# A minibinder against elongation factor Ts

## The starting design and its pose

The target is elongation factor Ts from Flavobacteriales, possibly a single domain of it, and the binder is a 90-residue miniprotein.

Target sequence: MHAGNKLASLVSLSKKTPDSPEISKNISMQVAAMNPIALDKESVDKNTIDKETQIIKEQLIQEGKPEKIIENIAKGKLNKFFKDNTLINQNYIKESKISVKDYINSIDKELEIRNFSRLSLS

Starting design: GEEEKEEIYIISLLLSKEDEKDKRKITKLLKKKLKEMVKKEKEKEKEIPPVRVYPESEKIGDKYYLIFFIDGLPPKNVKELAEILLEGAQ

Computed backbone of the complex, before any changes:
């Protein structure tokens, strides 16, 4: 087995500063490791949100939960979905008690992730 | 953010193990392919700024990453280069 493993990640940042190389390195490893589907909550497409919401609510109905409680529980589960699956909100792999956004802001509050991709073979 | 003229791109390859022979092979492949891309762009009469590539490696937990900092290459060329490196890491 070679080094191949099956993943590469690409990251670009909004600006070039002395800190950009270290930030882009750490974010690229985050993307490869944690497979975010979007940059942030606002970038998740509505169809994905609707499908995830429906799955959550159907599971709660099957568990017999009252409708009033289902709405509140579903909101919490959807928030966890956004936290786990959007890049800036994920727990940062090098220090899991902070988010990726917190990591970046601790160094440069104006720097943003412009784009990222995760590529796999097979 | 405001639009910037220069962007830093990074390619991270997740590796199954740390192996200096594989790191050298992948780095050599990157440098070869980059020279080809720069030559092709110059043949189109495009001005390409100097392209710098700085390899590094890092381990987080039991996962090894081979990391290339790429400055000066357009986004589509960076993606093509990443695909070539990923295939060459097999």
């Amino acid at each position: 087995m070679h080094a191949g493993n099956k993943l590469a990640s690409l990251v670009s940042l909004s600006k070039k500063t002395p800190d950009s190389p270290e930030i882009s390195k750490n974010i690229s490893m985050q993307v490869a490791a944690m497979n975010p589907i979007a940059l942030d909550k606002e970038s998740v497409d509505k169809n994905t949100i609707d499908k995830e919401t429906q799955i959550i609510k159907e599971q709660l109905i099957q568990e017999g939960k009252p409708e009033k409680i289902i709405e509140n529980i579903a909101k919490g589960k959807l928030n966890k979905f956004f936290k786990d699956n959007t890049l800036i909100n994920q727990n940062y792999i090098k220090e899991s008690k902070i988010s990726v956004k917190d990591y970046i802001n601790s160094i440069d509050k104006e720097l943003e992730i412009r784009n990222f991709s995760r590529l796999s073979l097979s | 953010g405001e639009e910037e003229k220069e962007e830093i791109y990074i390619i991270s390859l997740l590796l199954s193990k740390e192996d200096e022979k594989d790191k050298r092979k992948i780095t050599k492949l990157l440098k070869k392919k980059l020279k080809e891309m720069v030559k092709k762009e110059k043949e189109k009469e495009k001005e390409i700024p100097p392209v710098r590539v700085y390899p590094e490696s890092e381990k987080i937990g039991d996962k090894y990453y081979l990391i290339f900092f790429i400055d000066g290459l357009p986004p589509k060329n960076v993606k093509e280069l990443a695909e070539i490196l990923l295939e060459g890491a097999q």

All structures here are models, and every effect on binding comes from calculation, not experiment.

The binder's first strand pairs with a target strand, making backbone hydrogen bonds from binder I10, S12 and L14 to target V11, S9 and L7. On one side, the binder's second and third strands cover the target helix bearing P21, K25 and M29. On the other, its second helix lies across target A8, L10, L119 and L121. Binder E7, E56, E58 and D71 form salt bridges to the target.

Each design is compared with its parent, the best design up to that point.

## The second helix and the neighboring sheet

The first design is E4->R/L86->Y. Binder E4 has no stable contact with the target, while L86 rests against target K6, L7, A8 and L119 through L121. Predicted affinity falls, and the parent stays. R4 finds no steady partner either, and Y86 keeps only target L121. The tyrosine ring is probably too bulky for the leucine's space, although a charge effect from R4 cannot be excluded.

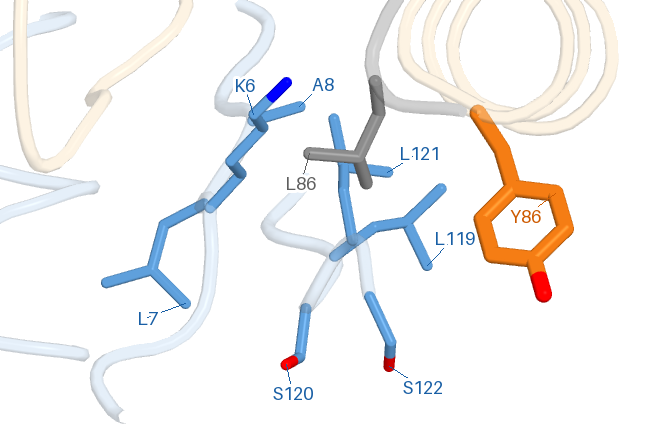
L86->Y beside target K6 through A8 and L119 through S122, with the old side chain in gray, the new one in orange and target residues in blue. These views use one predicted model apiece and draw its polar contacts as dashes; the text counts only contacts that most of the models share.

F69->Y/L86->E changes the same helix position along with a third-strand residue that touches target P21 and K25. The predicted effect is negative, so neither substitution is kept. The pose shifts, leaving Y69 on target P21 alone and E86 on target L121 alone, while binder I11 and A82 pick up target L10 and L119, respectively. A carboxylate likely suits the largely nonpolar surface under position 86 poorly, but the added hydroxyl at 69 may also contribute.

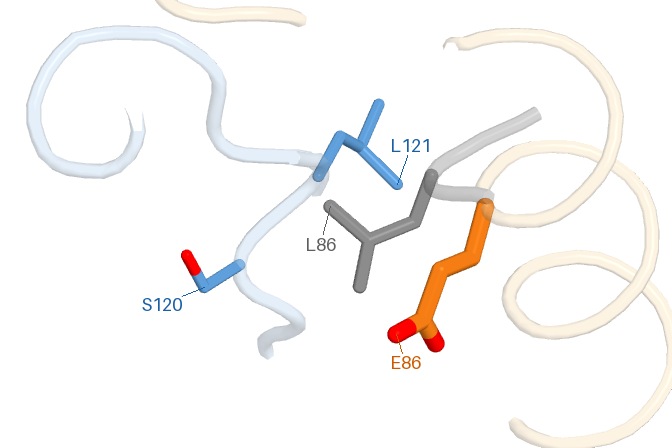
L86->E near target S120 and L121, with the old binder superimposed on the new pose.

In S16->N/E58->D, the original serine only grazes target H2 and N5, and the glutamate bridges to target K25 and K94 while touching M29. The pair is predicted to be neutral and is not carried forward. N16 meets target G4, and D58 preserves the glutamate's contacts, suggesting that a shorter acid can still reach these flexible lysines.

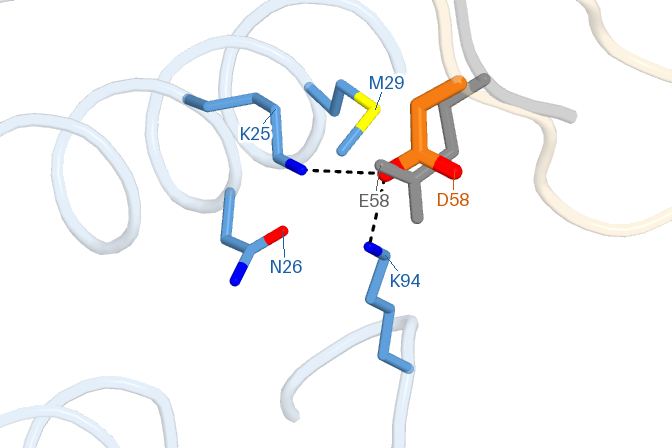
E58->D with target K25, N26, M29 and K94.

Y65->A removes a ring that lies against target M29. This substitution is predicted to be deleterious and is dropped. Alanine hardly reaches the methionine, and binder I60 also loses target I93 and K94. The tyrosine seems both to cover M29 and to support the packing next to it.

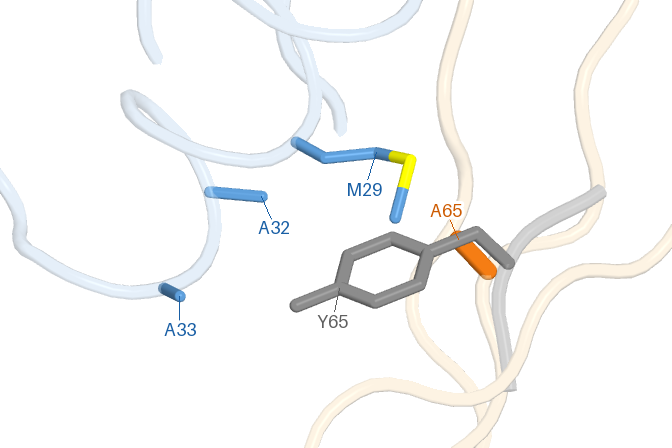
Y65->A with target M29, A32 and A33.

L13->F/A82->D alters binder residues that contact target A8 and L10, respectively. Predicted affinity drops, leaving the parent in place. F13 keeps target A8 and adds L121, but D82 leaves target L10 and only brushes L119. Binder Y9 and L85 gain contacts, while V78 loses target L10 and L86 loses target K6 and L7. Placing a charge against leucines is a plausible cause, though the larger residue at 13 could also disturb the helix.

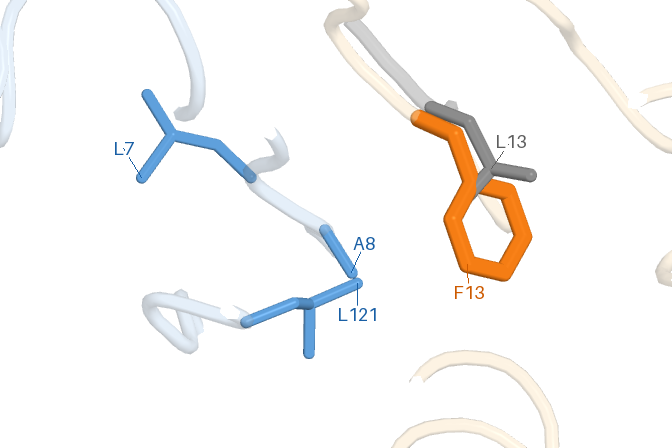
L13->F with target L7, A8 and L121.

Q90->M replaces the binder's C-terminal residue, which touches target L121. Predicted affinity holds steady, and the parent is retained. Methionine touches the same leucine, so extra hydrophobicity appears to add little at this end of the chain.

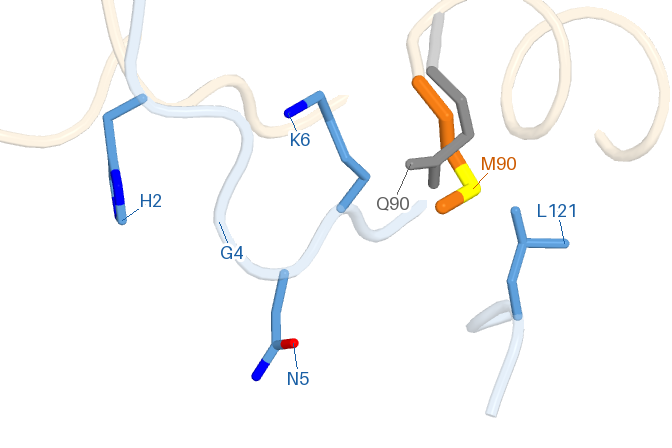
Q90->M with target H2, G4, N5, K6 and L121.

## The paired strand and the helix beside it

E7->Q/I8->V changes the start of the first strand, where binder E7 forms a salt bridge with target R114 and I8 contacts target K16, S20 and P21. The predicted effect is negligible, and the pair is set aside. Q7 gives up the bridge but stays against R114 and hydrogen bonds to target S12, while V8 retains only target K16. Either the lost contacts matter little or the new hydrogen bond offsets them.

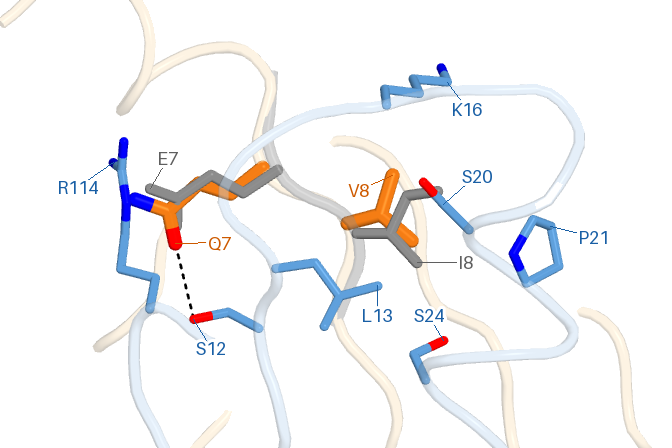
E7->Q/I8->V with target S12, L13, K16, S20, P21, S24 and R114.

L86->V shortens the leucine that sits on target K6 through A8 and L119 through L121. Predicted affinity rises, and this design becomes the parent. Valine contacts target L7, A8, S120 and L121. Elsewhere, binder L15 and A89 now pack against target K6, and binder E7 against target S12. A compact nonpolar residue may let the binder settle closer, which would also fit the poorer designs containing tyrosine or glutamate here.

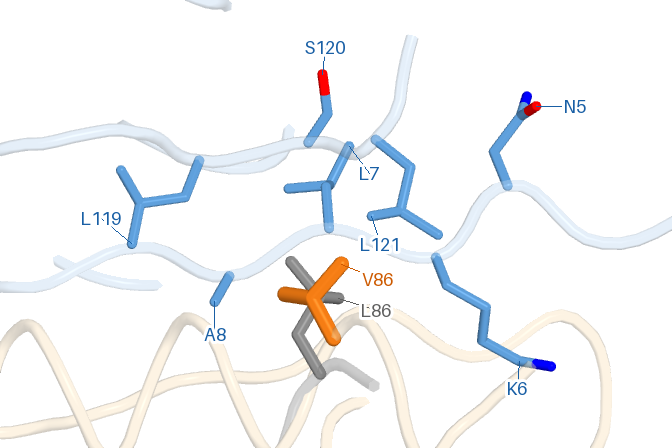
L86->V with target N5 through A8 and L119 through L121.

E7->L/L13->E/L15->N follows. In the parent, binder E7 touches target S12 and bridges to R114, while binder L13 and L15 rest on target A8 and K6. Predicted affinity falls sharply, and the design is discarded. No reliable pose emerges, so its contacts cannot be read. Making two leucines on the pairing strand polar could undermine the interface or the binder's fold, but the three substitutions cannot be separated.

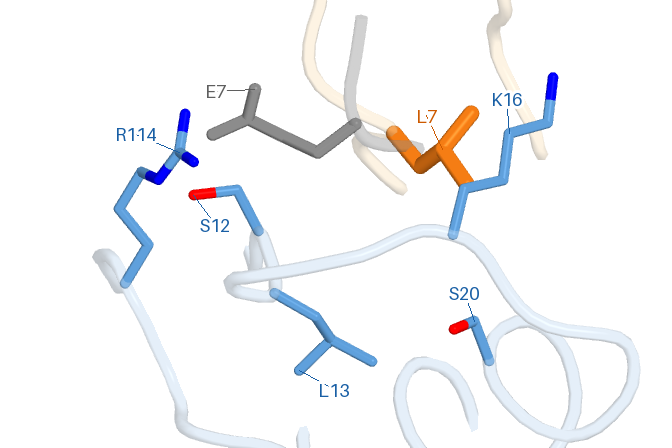
E7->L, overlaid on the parent's pose, with target S12, L13, K16, S20 and R114.

A89->I enlarges a residue at the end of the second helix that packs against target K6 and makes a backbone hydrogen bond to it. The predicted effect is negative, and the parent stands. I89 touches target N5 instead, and binder I8 loses target P21. In this setting, the branched side chain apparently disrupts the close approach to target K6.

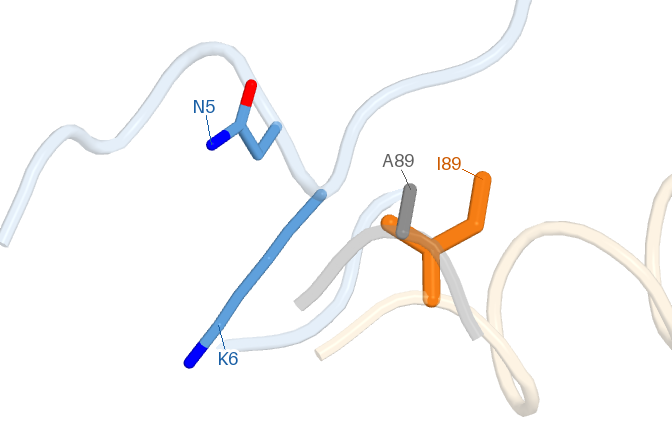
A89->I with target N5 and K6.

I10->A/S12->A/A89->I combines that substitution with two on the first strand. Besides their backbone bonds, binder I10 contacts target V11, S24 and K25, and binder S12 contacts target S28; A89 still sits at target K6. The combination is predicted to be beneficial, and all three are carried forward. Both alanines keep the strand pairing, with A10 against target S24 and A12 against target S28, while I89 has no stable contact. Binder I8 trades target K16 for L13, and binder L15 loses target K6. Since A89->I alone is unfavorable, the gain probably comes from one or both alanines, whose methyl groups may fit more easily against the target helix.

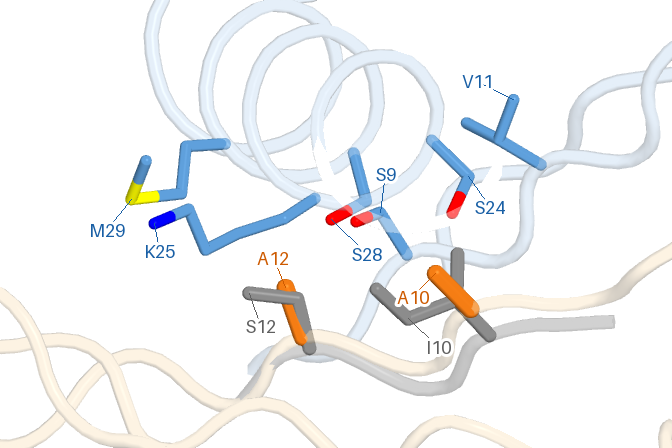
I10->A/S12->A with target S9, V11, S24, K25, S28 and M29.

## The flanks of the paired strand

F69->I/A82->F acts on both sides of the strand, where binder F69 touches target P21 and K25 and binder A82 touches only target L10. Predicted affinity increases, making this the new parent. I69 keeps target P21, and F82 spreads over target A8, S9, L10 and L119. Binder Y9, L14 and I89 gain target L10, A32 and L121, respectively, while binder I8, V86 and E87 lose target L13, A8 and L121. The ring at 82 plausibly covers nonpolar surface that alanine leaves open and aspartate suits poorly, though I69 may share the credit.

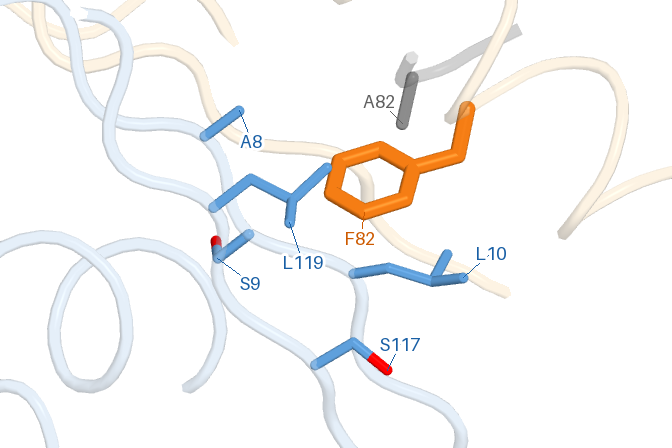
A82->F with target A8, S9, L10, S117 and L119.

The next design is I11->H/L14->Y/E58->Y. Binder I11 touches target L10, binder L14 pairs with target L7 and contacts A32, and binder E58 lies on target M29 while bridging to K25 and K94. The predicted effect is strongly negative, and none is kept. The model gives no trustworthy pose. Larger rings may crowd the paired strand, but there are no contacts to show which substitution is responsible.

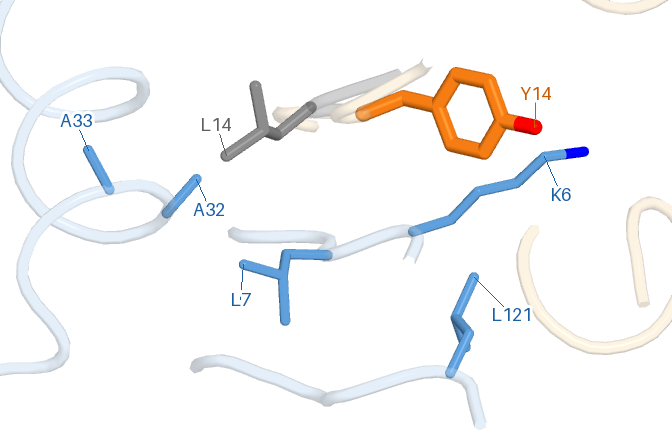
L14->Y, overlaid on the parent's pose, with target K6, L7, A32, A33 and L121.

E58->Q removes the charge from the glutamate that bridges to target K25 and K94. Predicted affinity is essentially unchanged, so the parent remains. Q58 loses both salt bridges and stays on target M29. These bridges seem to contribute little, perhaps because water competes well for the charged groups.

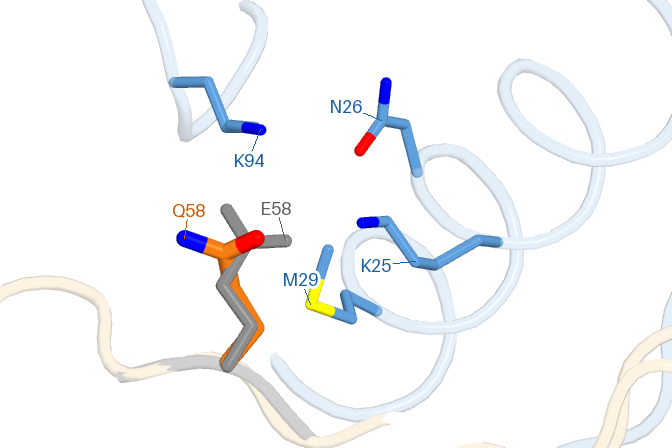
E58->Q with target K25, N26, M29 and K94.

## The ends of the binder

I89->Y/Q90->V replaces two binder residues that both touch target L121. This design is predicted to be neutral and is not adopted. Y89 moves to target K6, V90 only skims target M1, and binder L14 loses target A32. The tail appears able to exchange peripheral contacts at little cost in this parent.

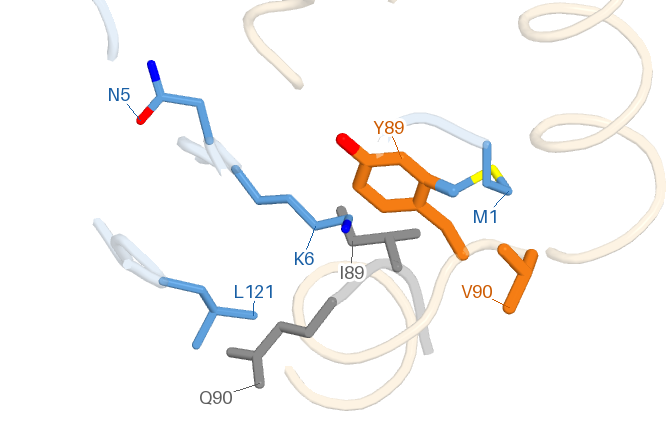
I89->Y/Q90->V with target M1, N5, K6 and L121.

In E6->K/Y9->H, binder E6 makes only glancing contact with target K16, and binder Y9 lies on target L10 and S12. The predicted effect is positive, and both substitutions are kept. Binder K6 remains marginal, while H9 touches target S12 and hydrogen bonds to it. Binder I8 now packs on target L13 and forms a backbone hydrogen bond with it, extending the strand pairing. This extension may outweigh the lost contacts of binder I11 with target L10 and binder L14 with target A32, as well as the approach of binder E56 to the like-charged target E22. Histidine is the more direct explanation, but it is not tested alone.

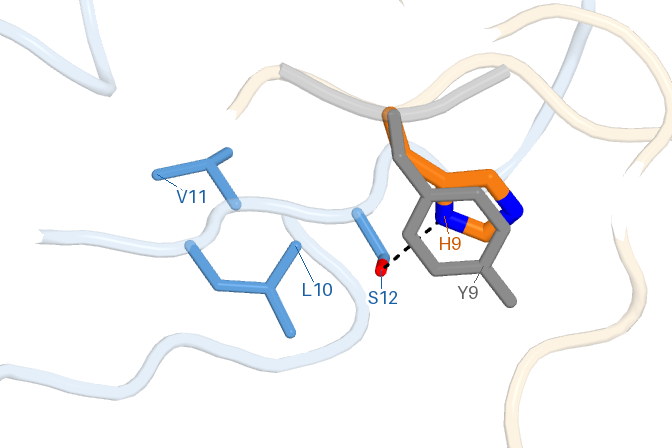
Y9->H with target L10, V11 and S12.

## The resulting complex

The best design carries E6->K/Y9->H/I10->A/S12->A/F69->I/A82->F/L86->V/A89->I. Its modelled interface is confident, and its predicted affinity is far above that of the start.

Final design: GEEEKKEIHAIALLLSKEDEKDKRKITKLLKKKLKEMVKKEKEKEKEIPPVRVYPESEKIGDKYYLIFIIDGLPPKNVKELFEILVEGIQ

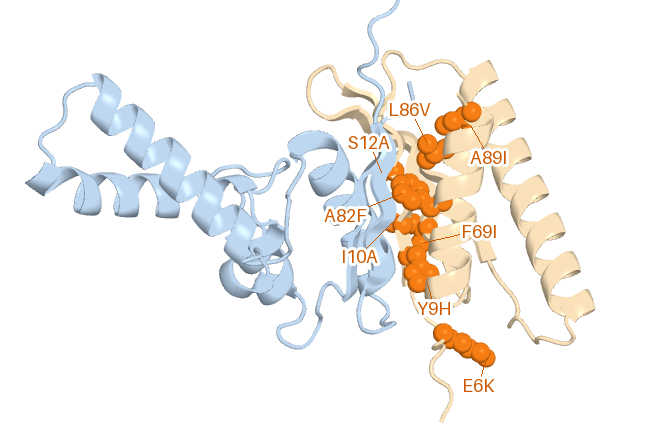
The whole final complex, with the target in pale blue, the binder in pale orange and side chains that differ from the start as orange spheres.

## What this target wants from a binder

The predictions favor a continuous strand pairing, with binder positions 8, 10, 12 and 14 bonded to the backbone of target L13, V11, S9 and L7. Small side chains at 10 and 12 suit target S24 and S28, and histidine at 9 offers a hydrogen bond to target S12. The other nonpolar residues at 11 and 13 through 15 look safest left alone, although the evidence comes from combined substitutions.

Over target A8, L10, L119 and L121, the predictions favor a large nonpolar residue at binder 82 and a compact one at 86, here phenylalanine and valine. Designs with an acid at either position, or tyrosine at 86, fare worse. Against the target helix, the models support keeping binder Y65 and its neighbors I60 and I67 on target M29, with a nonpolar residue at 69 on target P21.

The salt bridges from binder 7 and 58 appear dispensable, position 90 is tolerant, and the effect of position 89 depends on its context. Overall, the predictions favor backbone pairing and well-sized nonpolar side chains over charge pairs at the rim.